# Antibody Fv edits against a DUF2795 domain-containing protein

Target, a DUF2795 domain-containing protein from Geodermatophilaceae: MTTTRTQVLDHIEAAFGHGPVTSDEMREAALASGADQDVLFLLDALPDRQFTSPREIWPHLPDLPVGG

Starting Fv, with heavy (HC) and light (LC) chains each numbered sequentially: VH: QVQLVQSGAEVKKPGASVKVSCKGSGYNFAYNVLHWVRQAPGQRLEWIGEIAPRDDYIKYNQKFKGRVTLTVDISASTAYMELSSLRSEDTAVYYCAREGERTTGPYGLGIWGQGTLVTVSS VL: DVVMTQSPLSLPVTPGEPASISCRSSQSLLVGNGRSSLNWYLQKPGQSPQLLIYGASNRASGVPDRFSGSGSGTDFTLKISRVEAEDVGVYYCMQSLSFPFTFGQGTKVEIK

Predicted structure:
Amino acid sequence: MTTTRTQVLDHIEAAFGHGPVTSDEMREAALASGADQDVLFLLDALPDRQFTSPREIWPHLPDLPVGG
Amino acid sequence: QVQLVQSGAEVKKPGASVKVSCKGSGYNFAYNVLHWVRQAPGQRLEWIGEIAPRDDYIKYNQKFKGRVTLTVDISASTAYMELSSLRSEDTAVYYCAREGERTTGPYGLGIWGQGTLVTVSS
Amino acid sequence: DVVMTQSPLSLPVTPGEPASISCRSSQSLLVGNGRSSLNWYLQKPGQSPQLLIYGASNRASGVPDRFSGSGSGTDFTLKISRVEAEDVGVYYCMQSLSFPFTFGQGTKVEIK
């Protein structure tokens, strides 16, 4: 199945509640949220830097469908 | 071979604007984030901002907020940086640069344009 | 903004001798997993910067193994095991953890 942007967002959006997060912190939050390996693998593609909102990640990931 | 080729040197008066172009070749322009960096004479490098062509995403250094505009023309594989309300302290070499070397994890600005000298003089 | 501080600012060297450049950041550059978002660039006279080291310790493609990076968190070092004439120029560290990305002052390496 093709992972969607919505599936990724469902696992990471809450991580940004306390300010900027790194890719590693995002991955940890996704793991704690019960994200599957496909989502975790995608988050491993993010550059080693802080992100200030979820929308900043898409340029660094494959072109994912939006999904439902 | 991946290349970034920039437009030629410019001489401007204070208060004018300049638009520097950066044409990418040898890679998928739409799928790669492009950065702009400048270096005034004798000064350190200074990051201006980044643009992701595919995702219509732009991030600016707040130092330049309101004076810099980053745009792309994907069909021409060309990025543009426009700096307005020029002052003498904007005299610098302006570079475009692409993130490169890696697809995951740590990476830096691995591909640089040749630089564009912008001179602002009265 | 994260402040990057290099020392020394000027480093005259004799070819064949080692060289070492220090870079400190005003805040931790740790990403997690032991990695730090610290990069090193060399700008040779009249040229664009070229990436030497990314992620504190990884050599970029084509960079000779006489260049090595080390350090973590806030303190970083670039070493050149045996300086060659082609190594002259200004070396910059850059943090790529948080916007705006920021560079050190530069260390000018020149033959004495």

All structures and binding outcomes here were computed rather than measured.

## HC G105Y and LC R35S

The mutant with HC G105Y and LC R35S was predicted to bind far worse than its parent, the starting Fv. HC G105 had grazed target D44 and L46 through D48, while LC R35 formed a salt bridge with target D48. The mutant could not be placed reliably. Crowding by tyrosine and loss of the charge pair were both plausible causes.

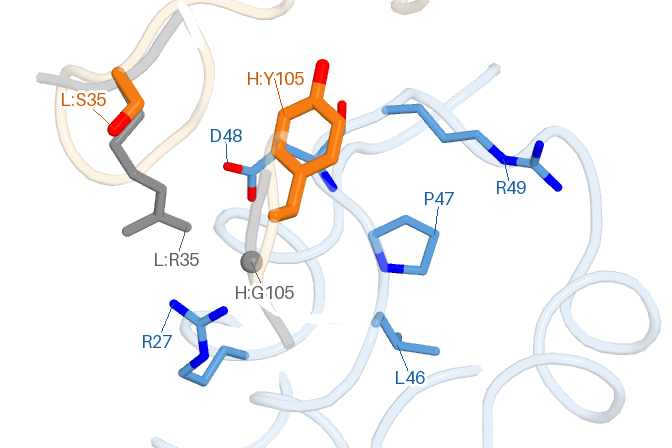
HC G105Y and LC R35S overlaid on the parent's pose near target P47 and D48, with old side chains gray, new ones orange and target residues blue. Only one of the repeated predictions is pictured each time, with dashes for its possible hydrogen bonds; the discussion ignores those that don't recur across predictions.

## LC N33I and LC S37A

Together, LC N33I and LC S37A were predicted to be harmless, but were not kept. Either residue at LC 33 only brushed target D24. Alanine lost the serine's hydrogen bond to the target D48 backbone, so that bond appeared dispensable.

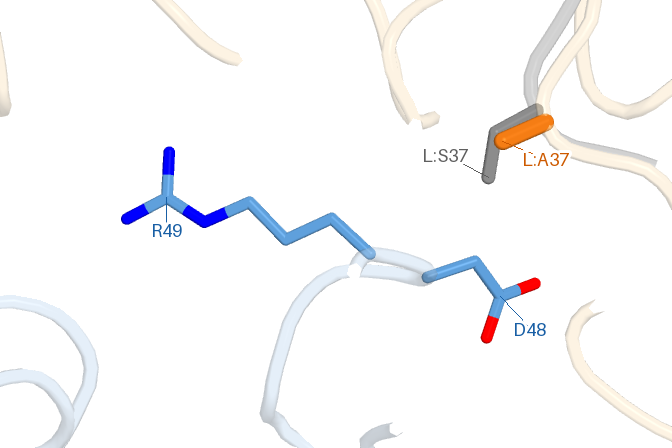
LC S37A beside target D48 and R49.

## HC T104D and LC R35N

Predicted binding was much weaker with HC T104D and LC R35N, and no dependable pose emerged. HC T104 had lightly touched target D44, which an aspartate might repel. Neutral asparagine also could not replace the LC R35 salt bridge to target D48.

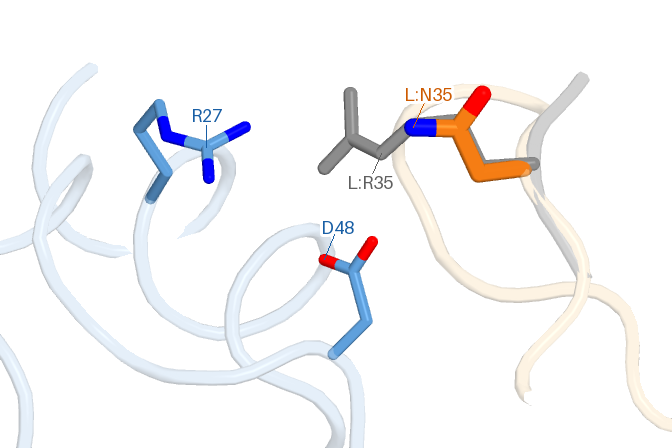
LC R35N overlaid on the parent's pose near target R27 and D48.

## LC G32Y

The modelled interaction got weaker with LC G32Y. The glycine had made marginal contact with target D24, and the mutant's placement was uncertain. The ring may not have fitted, or the loop may have needed glycine's backbone flexibility.

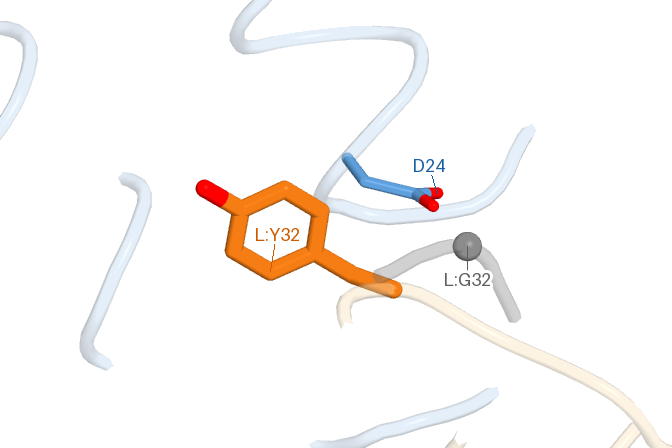
LC G32Y near target D24.

## HC Y57R

HC Y57R left predicted binding about the same and was not retained. Tyrosine had rested against target E56 and P59. Arginine kept the proline contact and lay against target R55, hydrogen-bonding to its backbone, while HC K59 settled against target E56. The exchanged contacts apparently balanced out.

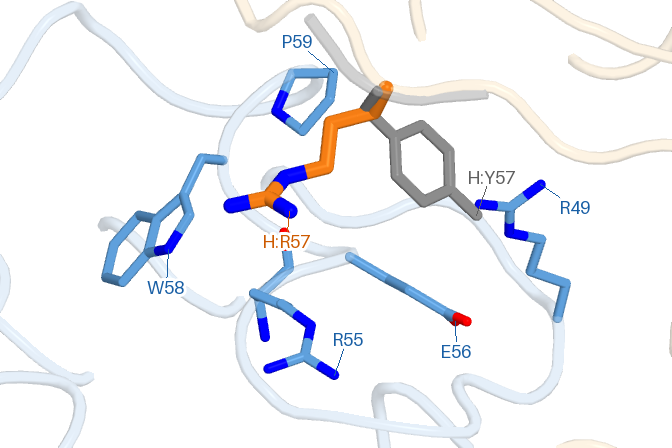
HC Y57R with target R55, E56 and P59.

## HC R102K and LC F99W

Pairing HC R102K with LC F99W was predicted to strengthen binding, and this mutant became the parent. HC R102 had lacked a consistent partner, and lysine just reached target A45. Both aromatics at LC 99 lay against target R49. Tryptophan's larger ring may have suited that arginine, but neither edit was tested alone.

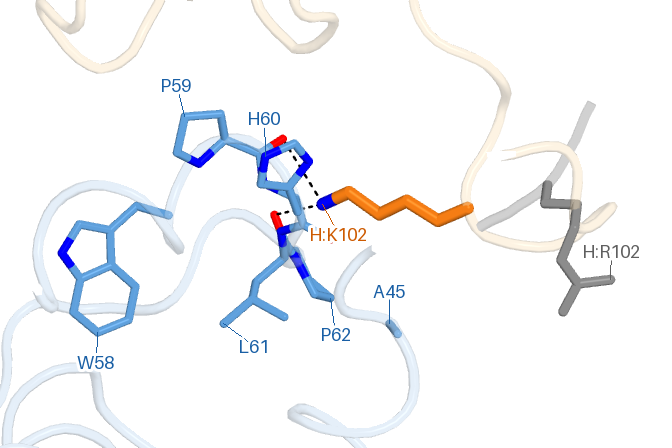
HC R102K near target A45 and H60, with the earlier binder overlaid on the mutant's pose.

## HC D55F and LC W99F

HC D55F with the reversal LC W99F made little difference to predicted binding, so the parent stayed. HC F55 gave up a salt bridge to target R5 but still touched target W58 and P59, reasonable partners for an aromatic ring. LC F99 remained against target R49. Elsewhere, LC V31 gained packing against target T22, and LC N33 lost a hydrogen bond to target D24. Neither the bridge nor tryptophan looked essential, though opposing effects could have cancelled.

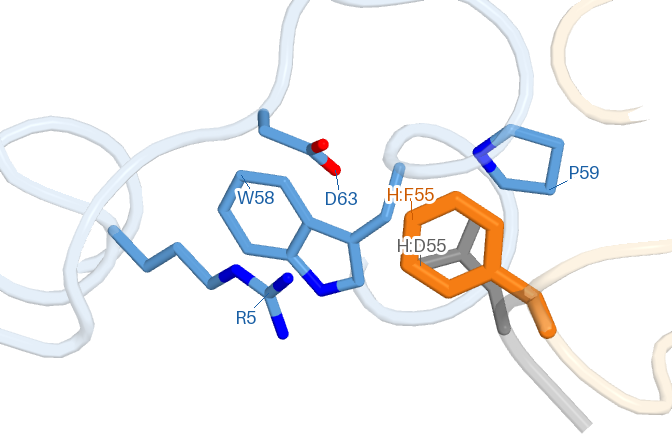
HC D55F among target R5, W58 and P59.

## HC K102H

On its own, HC K102H was predicted to be harmful. Lysine had only skimmed target A45, whereas histidine leaned on target H60 and hydrogen-bonded to its backbone. These added contacts did not explain the result. Losing positive charge near an acidic target was one possibility.

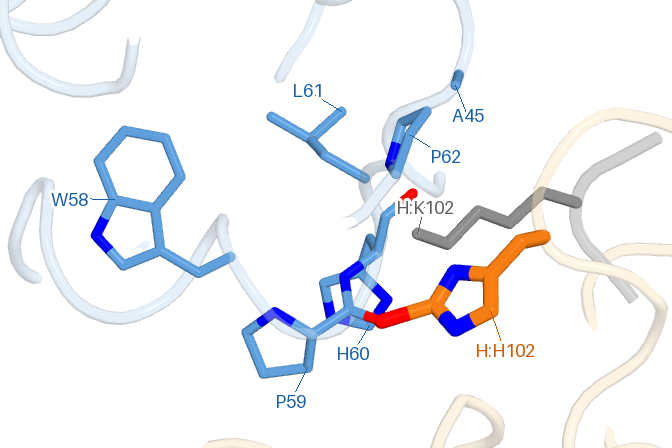
HC K102H near target A45 and H60.

## HC Y107K and LC N33D

With HC Y107K and LC N33D, predicted binding was weaker. Tyrosine had covered target P47, a typical pairing of aromatic ring and proline, while lysine found no lasting contact. LC D33 lost the asparagine's hydrogen bond to target D24 and put one acid near another. Either edit could have been responsible.

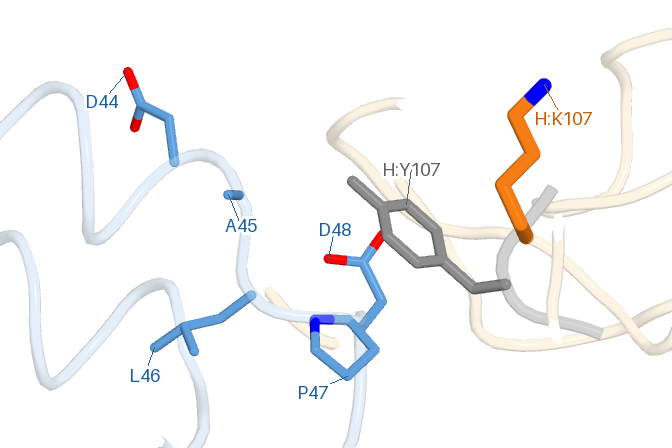
HC Y107K beside target A45 and P47.

## LC G32Y on the updated parent

In this background, LC G32Y was predicted to weaken binding sharply. Glycine again had only a glancing contact with target D24, and the mutant lacked a trustworthy pose. Losses in both parents suggested that this position could not readily accommodate tyrosine.

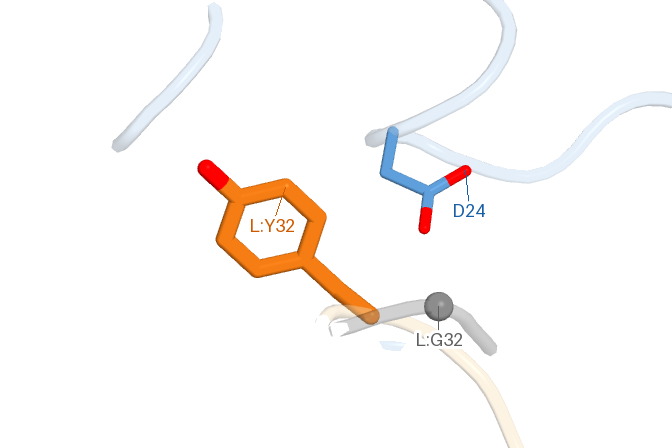
LC G32Y beside target D24.

## LC S37F

The LC S37F mutant was predicted to bind far worse. Serine had hydrogen-bonded to the target D48 backbone, and phenylalanine left the complex poorly defined. Since alanine had been tolerated without that bond, bulk was the likelier problem.

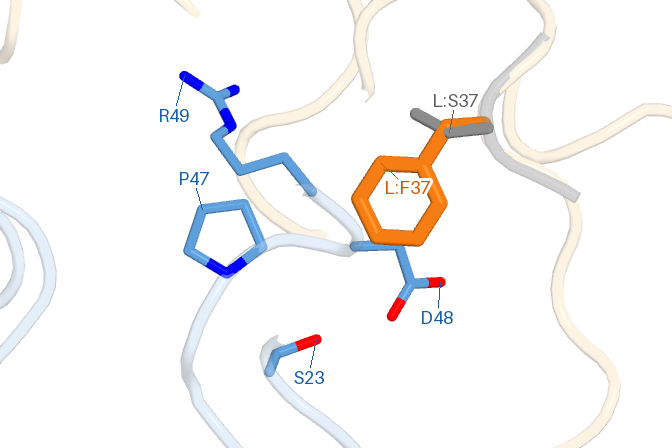
LC S37F overlaid on the parent's pose near target P47, D48 and R49.

## HC K102L and LC V31Q

HC K102L plus LC V31Q made the modelled interaction weaker. Leucine lost the lysine's charge and its faint contact with target A45. Glutamine lay against target T22 and D48, trading a backbone hydrogen bond with the former for a hydrogen bond to the latter. HC P106 gained contact with target P47, but LC N33 lost its bond to target D24. The missing charge or a disturbed LC loop may have outweighed the gains.

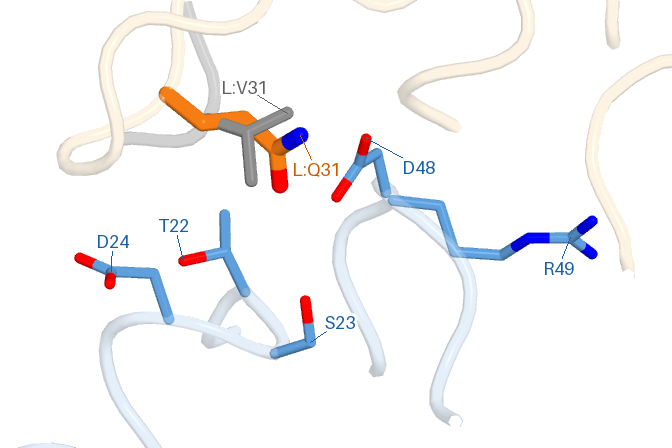
LC V31Q with target T22, D24 and D48.

## HC E50R and LC R35W

The combination of HC E50R and LC R35W was predicted to be very harmful. In the parent, HC E50 had formed a salt bridge with target R49, as LC R35 had with target D48. No reliable pose remained, possibly because the edits removed both pairs and put a positive charge near target R49.

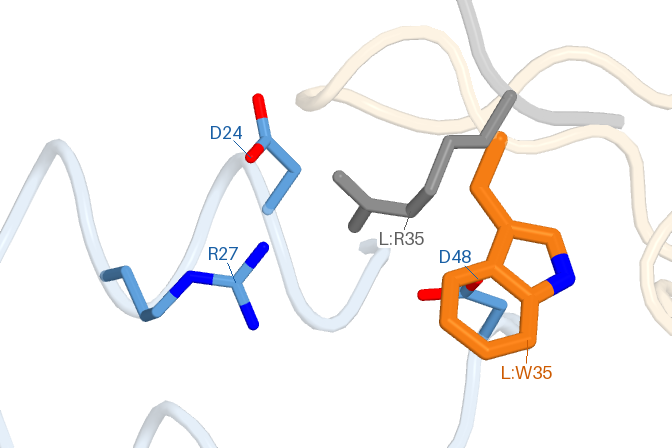
LC R35W overlaid on the parent's pose near target D24, R27 and D48.

## HC D55E

Predicted binding was stronger with HC D55E, which was carried forward. Glutamate preserved the salt bridge to target R5 and the contacts with target W58 and P59, although it approached the like-charged target D63. HC K59 also gained packing against target E56. The extra methylene may have given the bridge a more comfortable geometry.

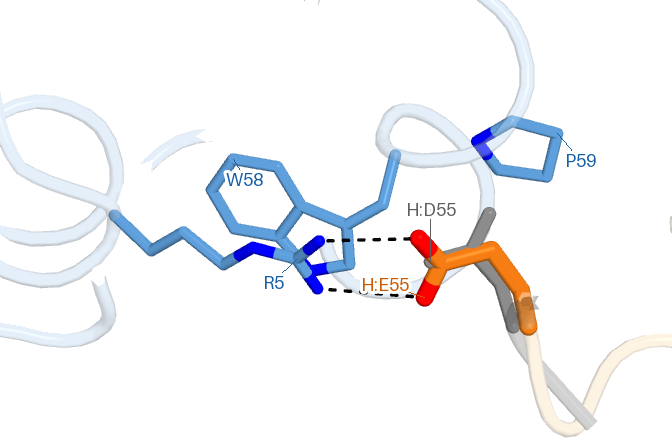
HC D55E among target R5, W58 and P59.

## HC E55Q and LC R35H

Introducing HC E55Q and LC R35H was predicted to weaken binding. Glutamine stayed against target W58 and P59 but reduced the bridge with target R5 to a hydrogen bond. LC R35 had bridged target D24 and D48 in this parent, whereas histidine scarcely reached the latter. HC R54 also lost its bond to the target W58 backbone. Poorer charge pairing was a likely cause.

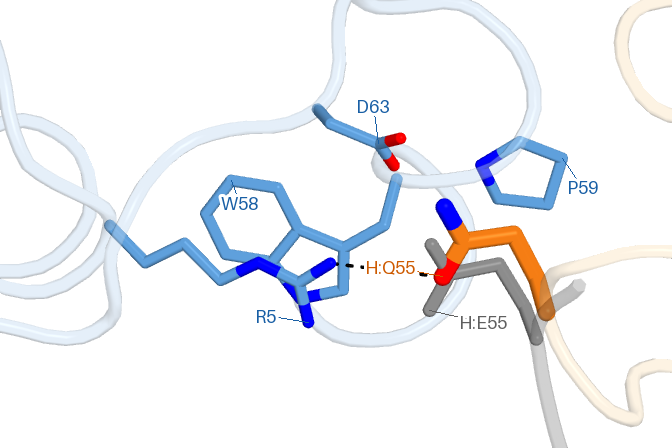
HC E55Q near target R5, W58 and P59.

## HC R54K and LC W99F

The Fv carrying HC R54K and LC W99F was predicted to bind worse. Arginine had hydrogen-bonded to the backbones of target W58 and L61 and bridged to target D63. Lysine kept none of this, suggesting a need for arginine's branched hydrogen-bonding tip. LC F99 touched target R49 but lacked tryptophan's contact with target E56. An HC K102 bridge to target D48 and an HC T103 contact with target A45 also disappeared.

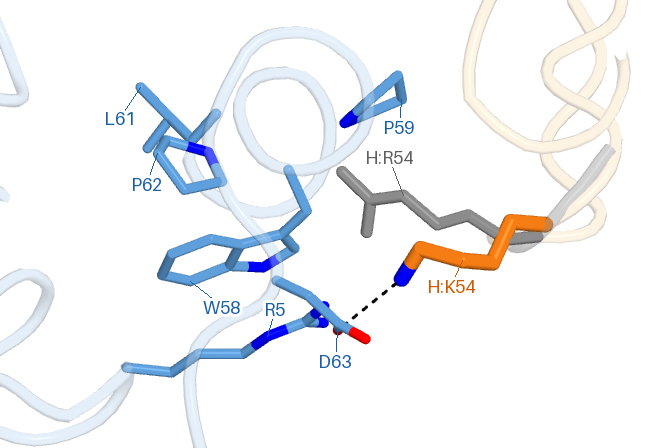
HC R54K with target W58, L61 and D63.

## HC E101T and HC K102R

The modelled interaction got stronger with HC E101T and HC K102R, and both were kept. Neither residue at HC 101 engaged the target consistently. HC 102 exchanged its bridge to target D48 for contacts with target F41 and A45, including a hydrogen bond to the F41 backbone. HC Y107 gained packing and a bond to the backbone at target A45. HC T103 lost contact with that alanine, and LC R35 lost its bridge to target D24.

Arginine at HC 102 had been disengaged in the starting Fv, so its contacts seemed to depend on context. Removing the neighbouring glutamate may have freed it, but no mutant isolated that effect.

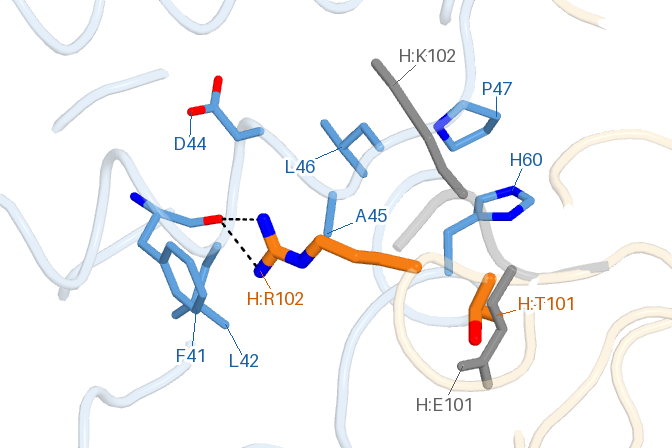
HC E101T and HC K102R near target F41 and A45.

## HC R54H and LC F101E

HC R54H together with LC F101E was predicted to be harmful. Histidine touched target P59 but lost the bonds to target W58, L61 and D63. LC E101 replaced aromatic packing against target R49 with a salt bridge, while HC E99 lost its own bridge there, so the acids may have merely swapped roles. HC Y107 and LC S37 lost packing as well. New contacts from HC D56 to target R55 and LC W99 to target T52 apparently did not compensate.

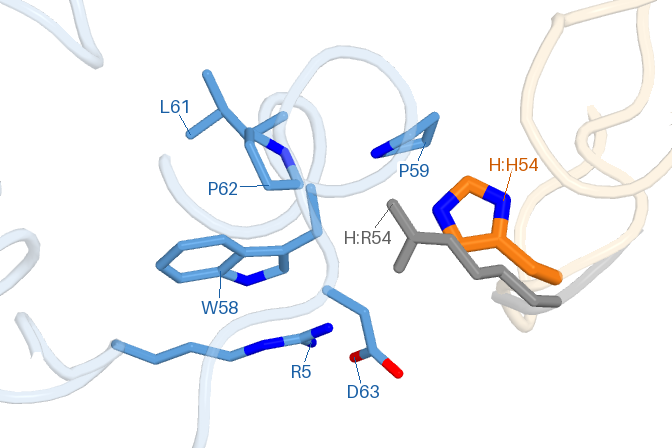
HC R54H near target P59, L61 and D63.

## The resulting Fv and what the predictions favored

The best design carried HC D55E, HC E101T and LC F99W, with HC 102 back at arginine. It was predicted to bind far better than the start, with a confidently modelled interface.

Final Fv: VH: QVQLVQSGAEVKKPGASVKVSCKGSGYNFAYNVLHWVRQAPGQRLEWIGEIAPREDYIKYNQKFKGRVTLTVDISASTAYMELSSLRSEDTAVYYCAREGTRTTGPYGLGIWGQGTLVTVSS VL: DVVMTQSPLSLPVTPGEPASISCRSSQSLLVGNGRSSLNWYLQKPGQSPQLLIYGASNRASGVPDRFSGSGSGTDFTLKISRVEAEDVGVYYCMQSLSWPFTFGQGTKVEIK

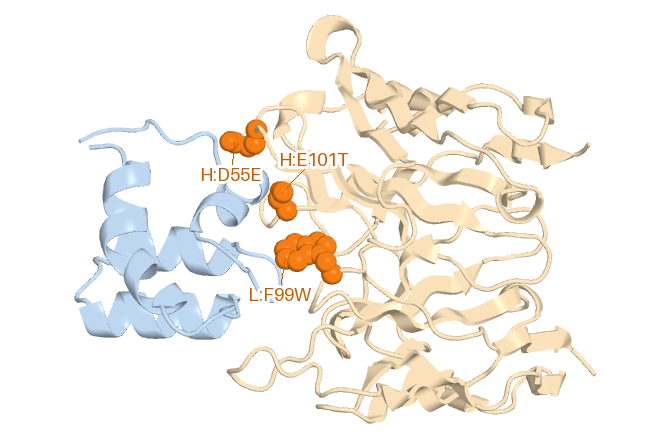
The whole final complex, with the target pale blue, the binder pale orange and side chains differing from the start as orange spheres.

Around target D48 and R49, the predictions favored complementary charges from LC R35 and HC E99, with aromatic LC W99 and LC F101 against the target arginine. Backbone hydrogen bonds from LC V31, S96 and L97 supported this patch. Around target W58 through D63, they favored arginine at HC 54, alongside glutamate at HC 55 reaching target R5 and HC K59 pairing with target E56. HC R102, next to a neutral HC T101, joined aromatic HC Y107 in covering target F41, A45 and P47.

The clearest things to avoid were bulky rings at LC 32 and LC 37, and histidine at HC 102. Replacing LC R35, HC R54 or HC Y107 also accompanied weaker predicted binding in every case, although always alongside another edit.